# Reshaping a minibinder for a PadR regulator, one side chain at a time

A tryptophan on a beta strand is the landmark of this binding site, with tyrosine-bearing helices and a loop rich in basic residues and proline nearby. The target is a transcription regulator PadR N-terminal domain-containing protein from Actinomycetota, and its partner is a helical minibinder of 88 residues. Every structure and outcome here is a computed prediction, untested by experiment.

The target sequence: MRKTHSLVQVAAALMEQPTARQWGYDLSQRAGVRSGVLYPTLARMLDEGWLTDGWEDSAAVRGKKRPPRRYYELTEKGCAELGAVLEAARRDARFTGMIGRFA

The starting binder: QEYKKISPKEKKEVVKEFKKEFKKEEVELVEELESGEALRIAKETLKAYENGGKEEAEKVFLELLEKAGGLSNKDRELLVMLYYGIFQ

The predicted pose of the binder on its target:
Amino acid sequence: MRKTHSLVQVAAALMEQPTARQWGYDLSQRAGVRSGVLYPTLARMLDEGWLTDGWEDSAAVRGKKRPPRRYYELTEKGCAELGAVLEAARRDARFTGMIGRFA
Amino acid sequence: QEYKKISPKEKKEVVKEFKKEFKKEEVELVEELESGEALRIAKETLKAYENGGKEEAEKVFLELLEKAGGLSNKDRELLVMLYYGIFQ
Repeated sequence: MRKTHSLVQVAAALMEQPTARQWGYDLSQRAGVRSGVLYPTLARMLDEGWLTDGWEDSAAVRGKKRPPRRYYELTEKGCAELGAVLEAARRDARFTGMIGRFA
Repeated sequence: QEYKKISPKEKKEVVKEFKKEFKKEEVELVEELESGEALRIAKETLKAYENGGKEEAEKVFLELLEKAGGLSNKDRELLVMLYYGIFQ
């Protein structure tokens, strides 16, 4: 997968909570990327087998006035691949301003 | 197939109306919708907003989203994000 500023931003957000279910709206906010950038990036990660996805059970939203959300989870492959992306980004001057997000 | 695709003309019209009421981030979500059913949900939500305000729009949105049967994962998630942008 081609390393881009967006890939690094999304990778950093995912790797903040690598074992957690992650939500598209929350990822957009934490990564600082808009939906038009986020979804192609997530779609590529799904295609590569770096993520799996699903939807909240209706029981999870019982008593809440909101729709069920789509979640994403890192696979073992995804953790390894995104770790490599972030390690490479740490050494790359184009991404120096993002170092704090990798710590 | 083609009957699942959004009409470019209708999409442009809905986007134009969305720009009058909502922020750039919400408009971008509508621009990314791929199916006519997803666009219809956004359009009906906007109509409800214009007629009865935010509370009426939220009710309509949740009802339409719950009943929708043919949405792709992408379009459904975009609509959910639109919900959060407008009502949360």

Each step makes one substitution in the baseline, the best binder so far. The substitution is carried forward only if it improves the prediction.

## 1. Glutamate in place of Lys74

The binder's Lys74, on helix 5, only grazes the target's Arg70. What is the net effect on binding of putting glutamate here? Essentially none is predicted.

Glu74 stays just as marginal to Arg70. The position probably sits too near the edge of the interface for a charge reversal to matter.

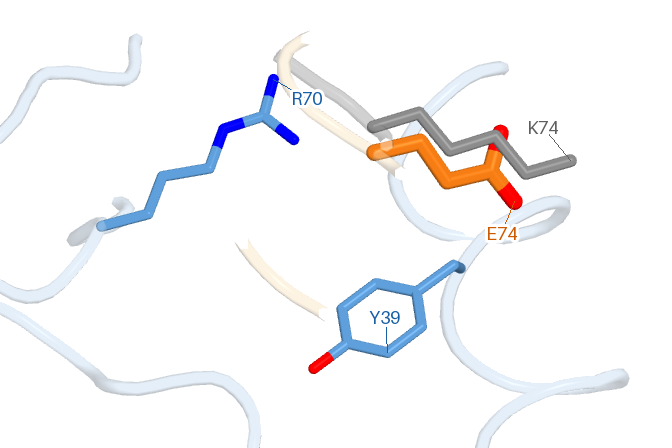
Glutamate (orange) in place of Lys74 (gray), with the target's Tyr39 and Arg70 in blue. Throughout, dashed lines are the polar contacts of just the one model drawn; only those that persist from model to model count as bonds in the text.

## 2. Leucine in place of Glu77

Glu77, on binder helix 5, rests against the target's Tyr39, Arg70 and Tyr72, hydrogen-bonding to the tyrosines and forming a salt bridge with the arginine. What would leucine mean for target engagement? Far weaker engagement is predicted.

No reliable bound structure emerges. A likely reason is that leucine can supply neither the charge nor the hydrogen bonds.

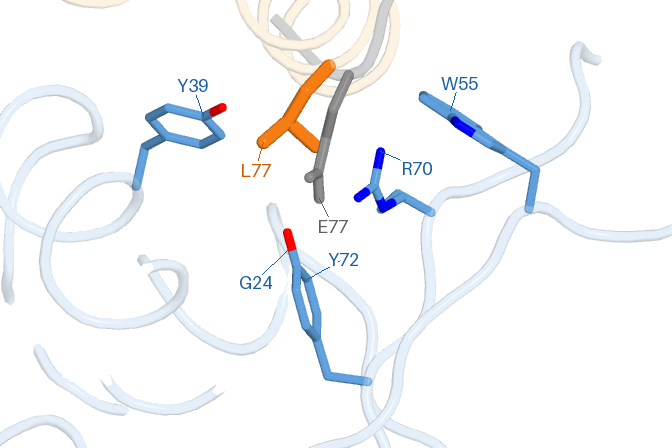
Leucine in place of Glu77, with target residues including Tyr39, Arg70 and Tyr72.

## 3. Glutamate in place of Leu62

Leu62, on binder helix 4, lies against the target loop at Lys65, Arg66 and Pro67. Should glutamate enhance or reduce affinity? It is expected to reduce it.

Glu62 finds no stable contact. The binder's Glu58 also loses its packing and salt bridge with Lys65, and its Asn73 stops packing against target Trp55. Despite the loop's positive charge, this spot seems to need a nonpolar surface.

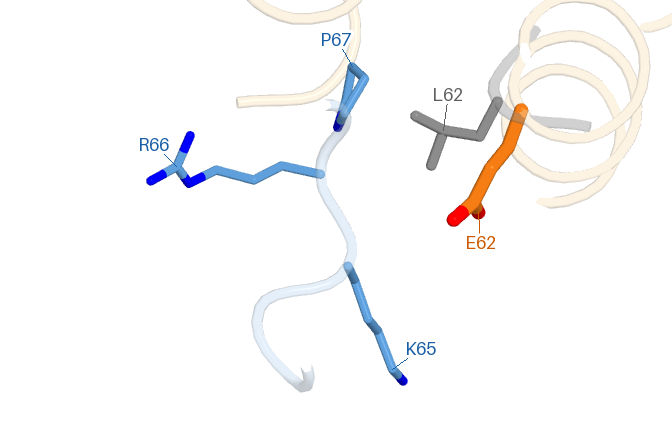
Glutamate in place of Leu62, with the target's Lys65, Arg66 and Pro67.

## 4. Asparagine in place of Gln88

Gln88, at the binder's tail, just brushes the target's Lys65. How does binding change overall with the shorter asparagine? Predicted binding stays about the same.

Asn88 brushes the target's Tyr25 instead. Neither amide appears to contribute much.

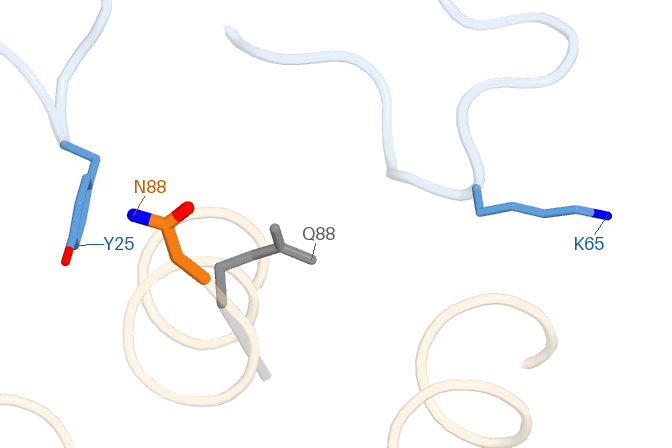
Asparagine in place of Gln88, with the target's Tyr25 and Lys65.

## 5. Glutamine in place of Glu77

The binder's Glu77 offers its carboxylate to the target's Tyr39, Arg70 and Tyr72. What happens to engagement with glutamine, similar in shape but neutral? It is predicted to be much weaker.

Gln77 still lies against Tyr39 and Arg70, but the salt bridge and hydrogen bonds disappear, as does the packing of binder Asn73 against target Trp55. This suggests that shape cannot stand in for charge here.

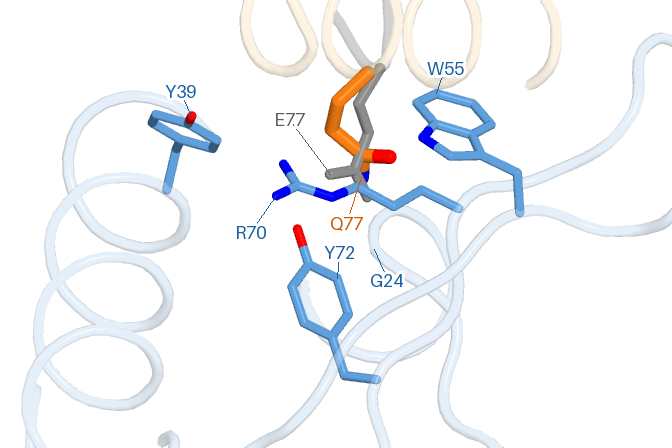
Glutamine in place of Glu77, with target residues including Tyr39, Trp55, Arg70 and Tyr72.

## 6. Phenylalanine in place of Asn73

Asn73, on binder helix 5, hydrogen-bonds to the target's Trp55 and nestles against it and Arg70. Is phenylalanine likely to raise or lower affinity? A large drop is expected.

The ring only skims the target's Asp53, Trp55 and Arg70, and binder Tyr83 loses its hydrogen bond to the target loop. New packing by the binder's Glu77 and Tyr84 does not compensate. A small polar group probably fits here in a way that a bulky ring cannot.

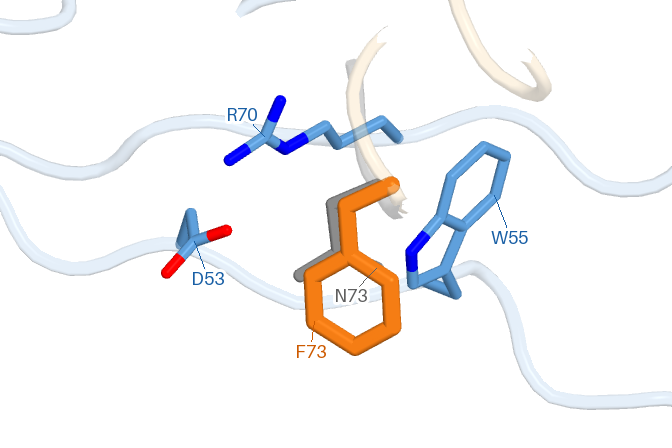
Phenylalanine in place of Asn73, with the target's Asp53, Trp55 and Arg70.

## 7. Tyrosine in place of Glu77

The binder's Glu77 links the target's Arg70 with Tyr39 and Tyr72. What is the net effect of replacing it with tyrosine? A large loss in binding is predicted.

The complex can no longer be modelled with confidence. Tyrosine can form hydrogen bonds, but it is bulky and neutral, and presumably cannot do the carboxylate's job.

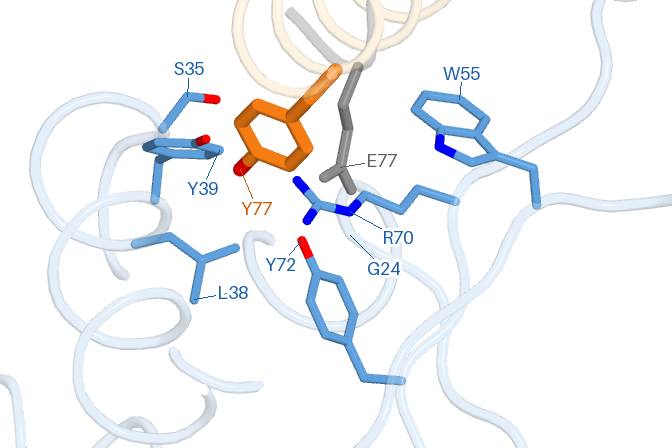
Tyrosine in place of Glu77, with target residues including Leu38, Tyr39, Arg70 and Tyr72.

## 8. Tryptophan in place of Arg76

Arg76, on binder helix 5, leans on the target's Trp55. What follows for engagement if it becomes tryptophan? The prediction is far weaker engagement.

Trp76 still meets Trp55, but on binder helix 4, Glu58 lets go of target Lys65 and Leu62 of target Arg66. The rigid ring may disturb the seating of that loop, which a flexible arginine accommodates.

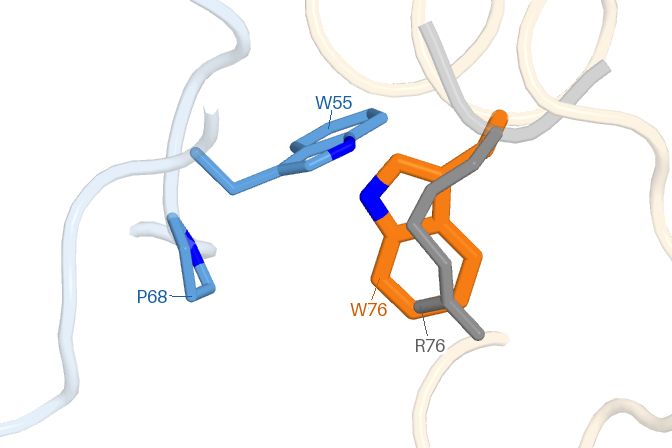
Tryptophan in place of Arg76, with the target's Trp55 and Pro68.

## 9. Alanine in place of Leu62

The binder's Leu62 supports the target's Lys65, Arg66 and Pro67. Does trimming it to alanine enhance or reduce affinity? A reduction is expected.

Ala62 makes no lasting contact, and binder Glu58 stops packing against Lys65, although binder Tyr84 gains packing and a hydrogen bond with Arg66. As with glutamate, the likely cost is the loss of leucine's nonpolar bulk.

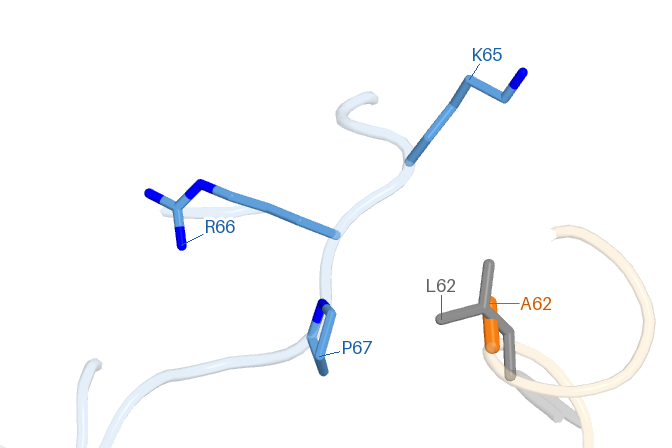
Alanine in place of Leu62, with the target's Lys65, Arg66 and Pro67.

## 10. Methionine in place of Val80

Val80, on binder helix 5, sits against the target's Pro67. Where does the longer methionine leave binding overall? It brings a large predicted loss.

Met80 keeps the proline contact, while binder Glu58 no longer packs against target Lys65. These changes hardly explain so large an effect, though crowding is a possibility.

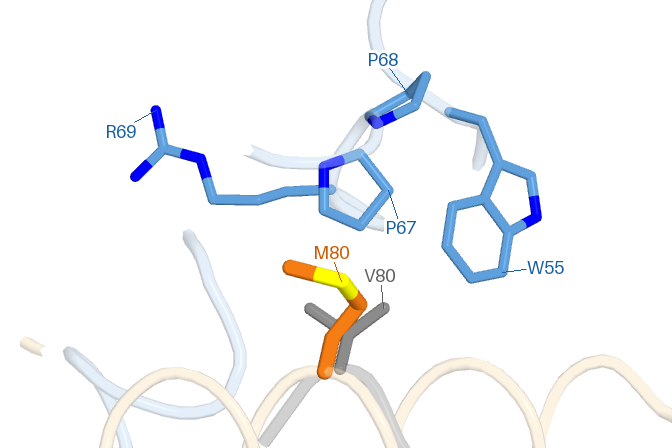
Methionine in place of Val80, with the target's Trp55, Pro67, Pro68 and Arg69.

## 11. Asparagine in place of Gly85

Gly85, late in binder helix 5, scarcely reaches the target's Tyr25. How would asparagine affect engagement? Little or no change is predicted.

Asn85 makes the same glancing contact. There seems to be room for a side chain, but little for this one to hold.

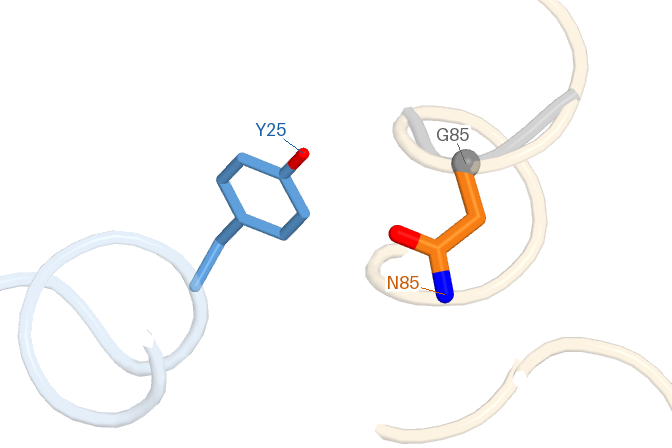
Asparagine in place of Gly85, with the target's Tyr25.

## 12. Tryptophan in place of Tyr83

Tyr83, on binder helix 5, covers the target's Arg66 and Pro67 and hydrogen-bonds to the backbone of its Lys65. Is tryptophan affinity-enhancing or affinity-reducing? It is expected to be enhancing, and Trp83 joins the baseline.

Trp83 gives up the hydrogen bond but stays against Arg66 and Pro67. Aromatic faces pair well with proline and arginine, so the broader ring plausibly gains more than the bond was worth.

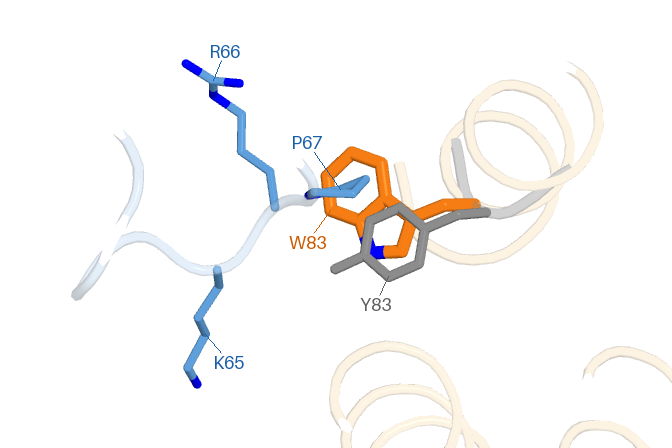
Tryptophan in place of Tyr83, with the target's Lys65, Arg66 and Pro67.

## 13. Aspartate in place of Glu77

In the new baseline, binder Glu77 still engages the target's Tyr39, Arg70 and Tyr72. What is the net effect of shortening it to aspartate? A loss in binding is predicted.

Asp77 keeps the salt bridge to Arg70 and the hydrogen bond to Tyr72, but no longer reaches Tyr39. Elsewhere, binder Val80 picks up target Arg69, and binder Lys24 is no longer close to the like-charged target Arg34. Keeping the charge probably explains why the loss is milder than with the neutral replacements, but length seems to matter too.

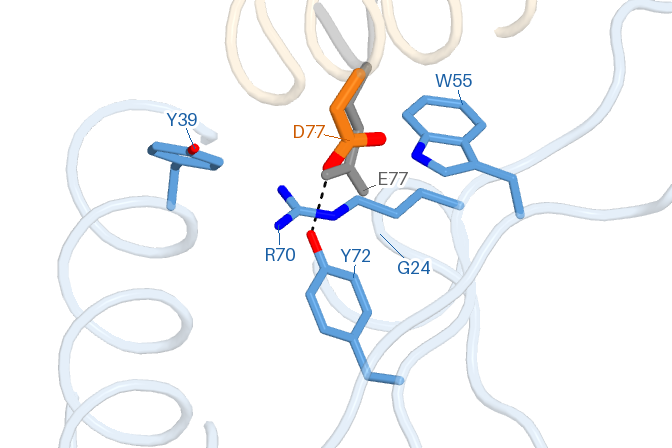
Aspartate in place of Glu77, with target residues including Tyr39, Arg70 and Tyr72.

## 14. Glutamine in place of Leu78

Leu78, on binder helix 5, touches the target's Tyr39. What is the consequence of glutamine for engagement? Weaker engagement is predicted.

Gln78 also touches Tyr39, so the contacts alone give no explanation. A polar amide may simply be a poorer partner for the aromatic ring.

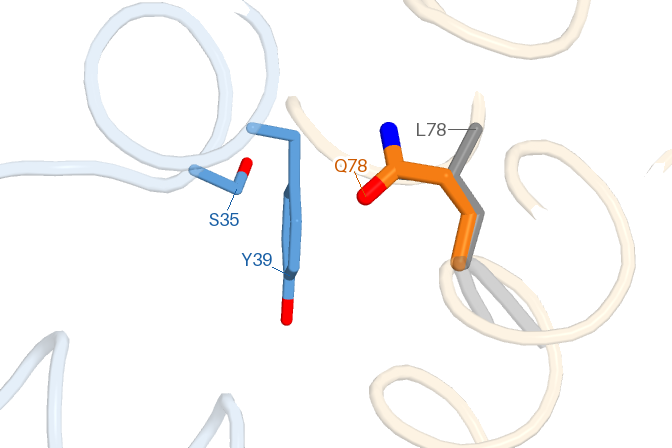
Glutamine in place of Leu78, with the target's Ser35 and Tyr39.

## 15. Tyrosine in place of Arg76

The binder's Arg76 lies alongside the target's Trp55. Should tyrosine strengthen or weaken affinity? It is expected to weaken it sharply.

The binder's placement becomes too uncertain to read contacts from. Since tryptophan also fares badly, the position may depend on arginine's flexibility, or on the attraction between its positive charge and the ring of Trp55.

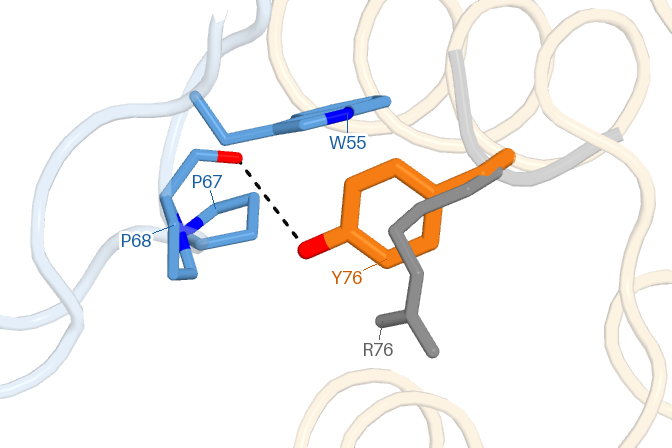
Tyrosine in place of Arg76, with the target's Trp55, Pro67 and Pro68.

## 16. Threonine in place of Trp83

The binder's Trp83 spreads over the target's Arg66 and Pro67. What does threonine do to binding on balance? The predicted loss is large.

No trustworthy arrangement of the complex is found. Threonine is probably too small to cover the loop as an aromatic ring does, and its branched shape is less comfortable in a helix.

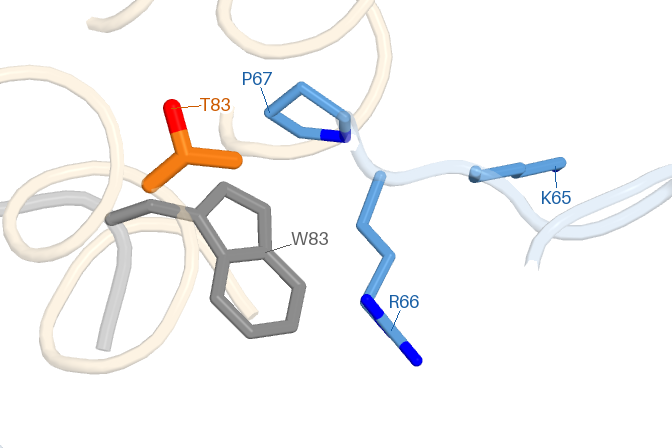
Threonine in place of Trp83, with the target's Lys65, Arg66 and Pro67.

## 17. Phenylalanine in place of Met81

Met81, on binder helix 5, contacts the target's Tyr25 and Tyr39 in the baseline. How does engagement respond to phenylalanine? Stronger engagement is predicted, and Phe81 is kept.

The ring retains those tyrosines and also reaches the target's Gly24, Ser28, Ser35 and Leu38. It appears to fill the space between the target's helices more completely, outweighing the loss of the hydrogen bond between binder Glu77 and Tyr39.

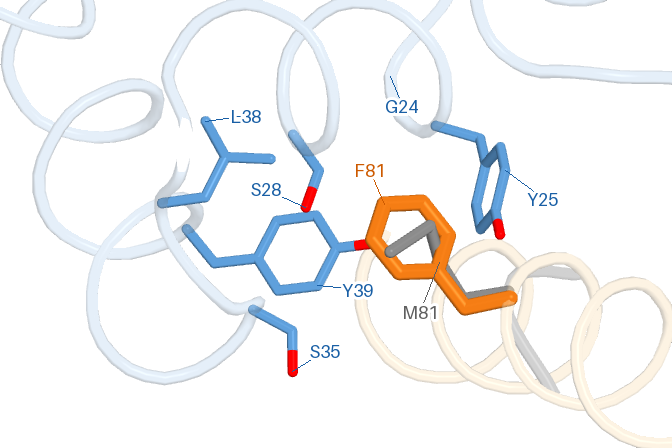
Phenylalanine in place of Met81, with the target's Gly24, Tyr25, Ser28, Ser35, Leu38 and Tyr39.

## What this target wants from a binder

The best design carries tryptophan in place of Tyr83 and phenylalanine in place of Met81. It is predicted to be far better than the starting binder, and its interface is modelled with confidence.

The final sequence: QEYKKISPKEKKEVVKEFKKEFKKEEVELVEELESGEALRIAKETLKAYENGGKEEAEKVFLELLEKAGGLSNKDRELLVFLWYGIFQ

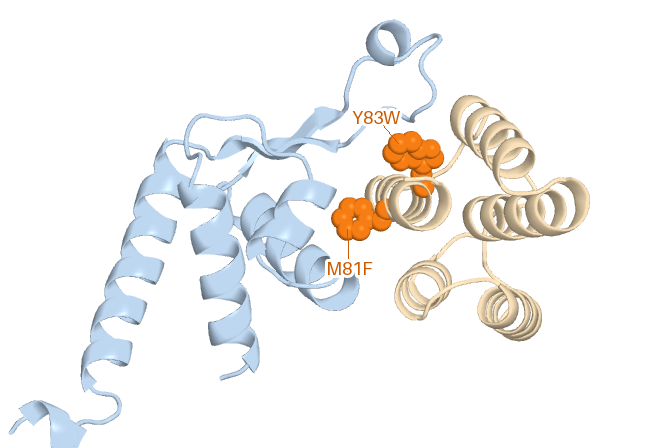
The final complex, with the target in pale blue, the binder in pale orange and the substituted side chains, Phe81 and Trp83, as orange spheres.

The predictions favor an interface built around binder helix 5, with glutamate at position 77. Its charge and reach suit the target's Arg70, Tyr72 and Tyr39: aspartate falls short, and every neutral replacement tried is far worse. They also favor large aromatic side chains at binder positions 81 and 83, with phenylalanine between the target's Tyr25 and Tyr39 and tryptophan over its Arg66 and Pro67.

Extra bulk is not favored everywhere. Beside the target's Trp55, the predictions prefer the binder's Asn73 and Arg76 to all the aromatic replacements tried, and against target Pro67 they prefer the compact Val80 to methionine. Leucine is favored at binder position 62, against the basic loop, and at 78, against target Tyr39. Acidic binder residues add salt bridges, Glu58 to target Lys65 and Glu25 and Glu28 to target Arg34, though no step tests them directly. The substitutions at binder positions 74, 85 and 88 make little difference.

On these predictions, the things to avoid in the binder are neutralizing or shortening Glu77, putting rings at 73 or 76, lengthening Val80, shrinking the side chains at 62 or 83, and making Leu62 or Leu78 polar.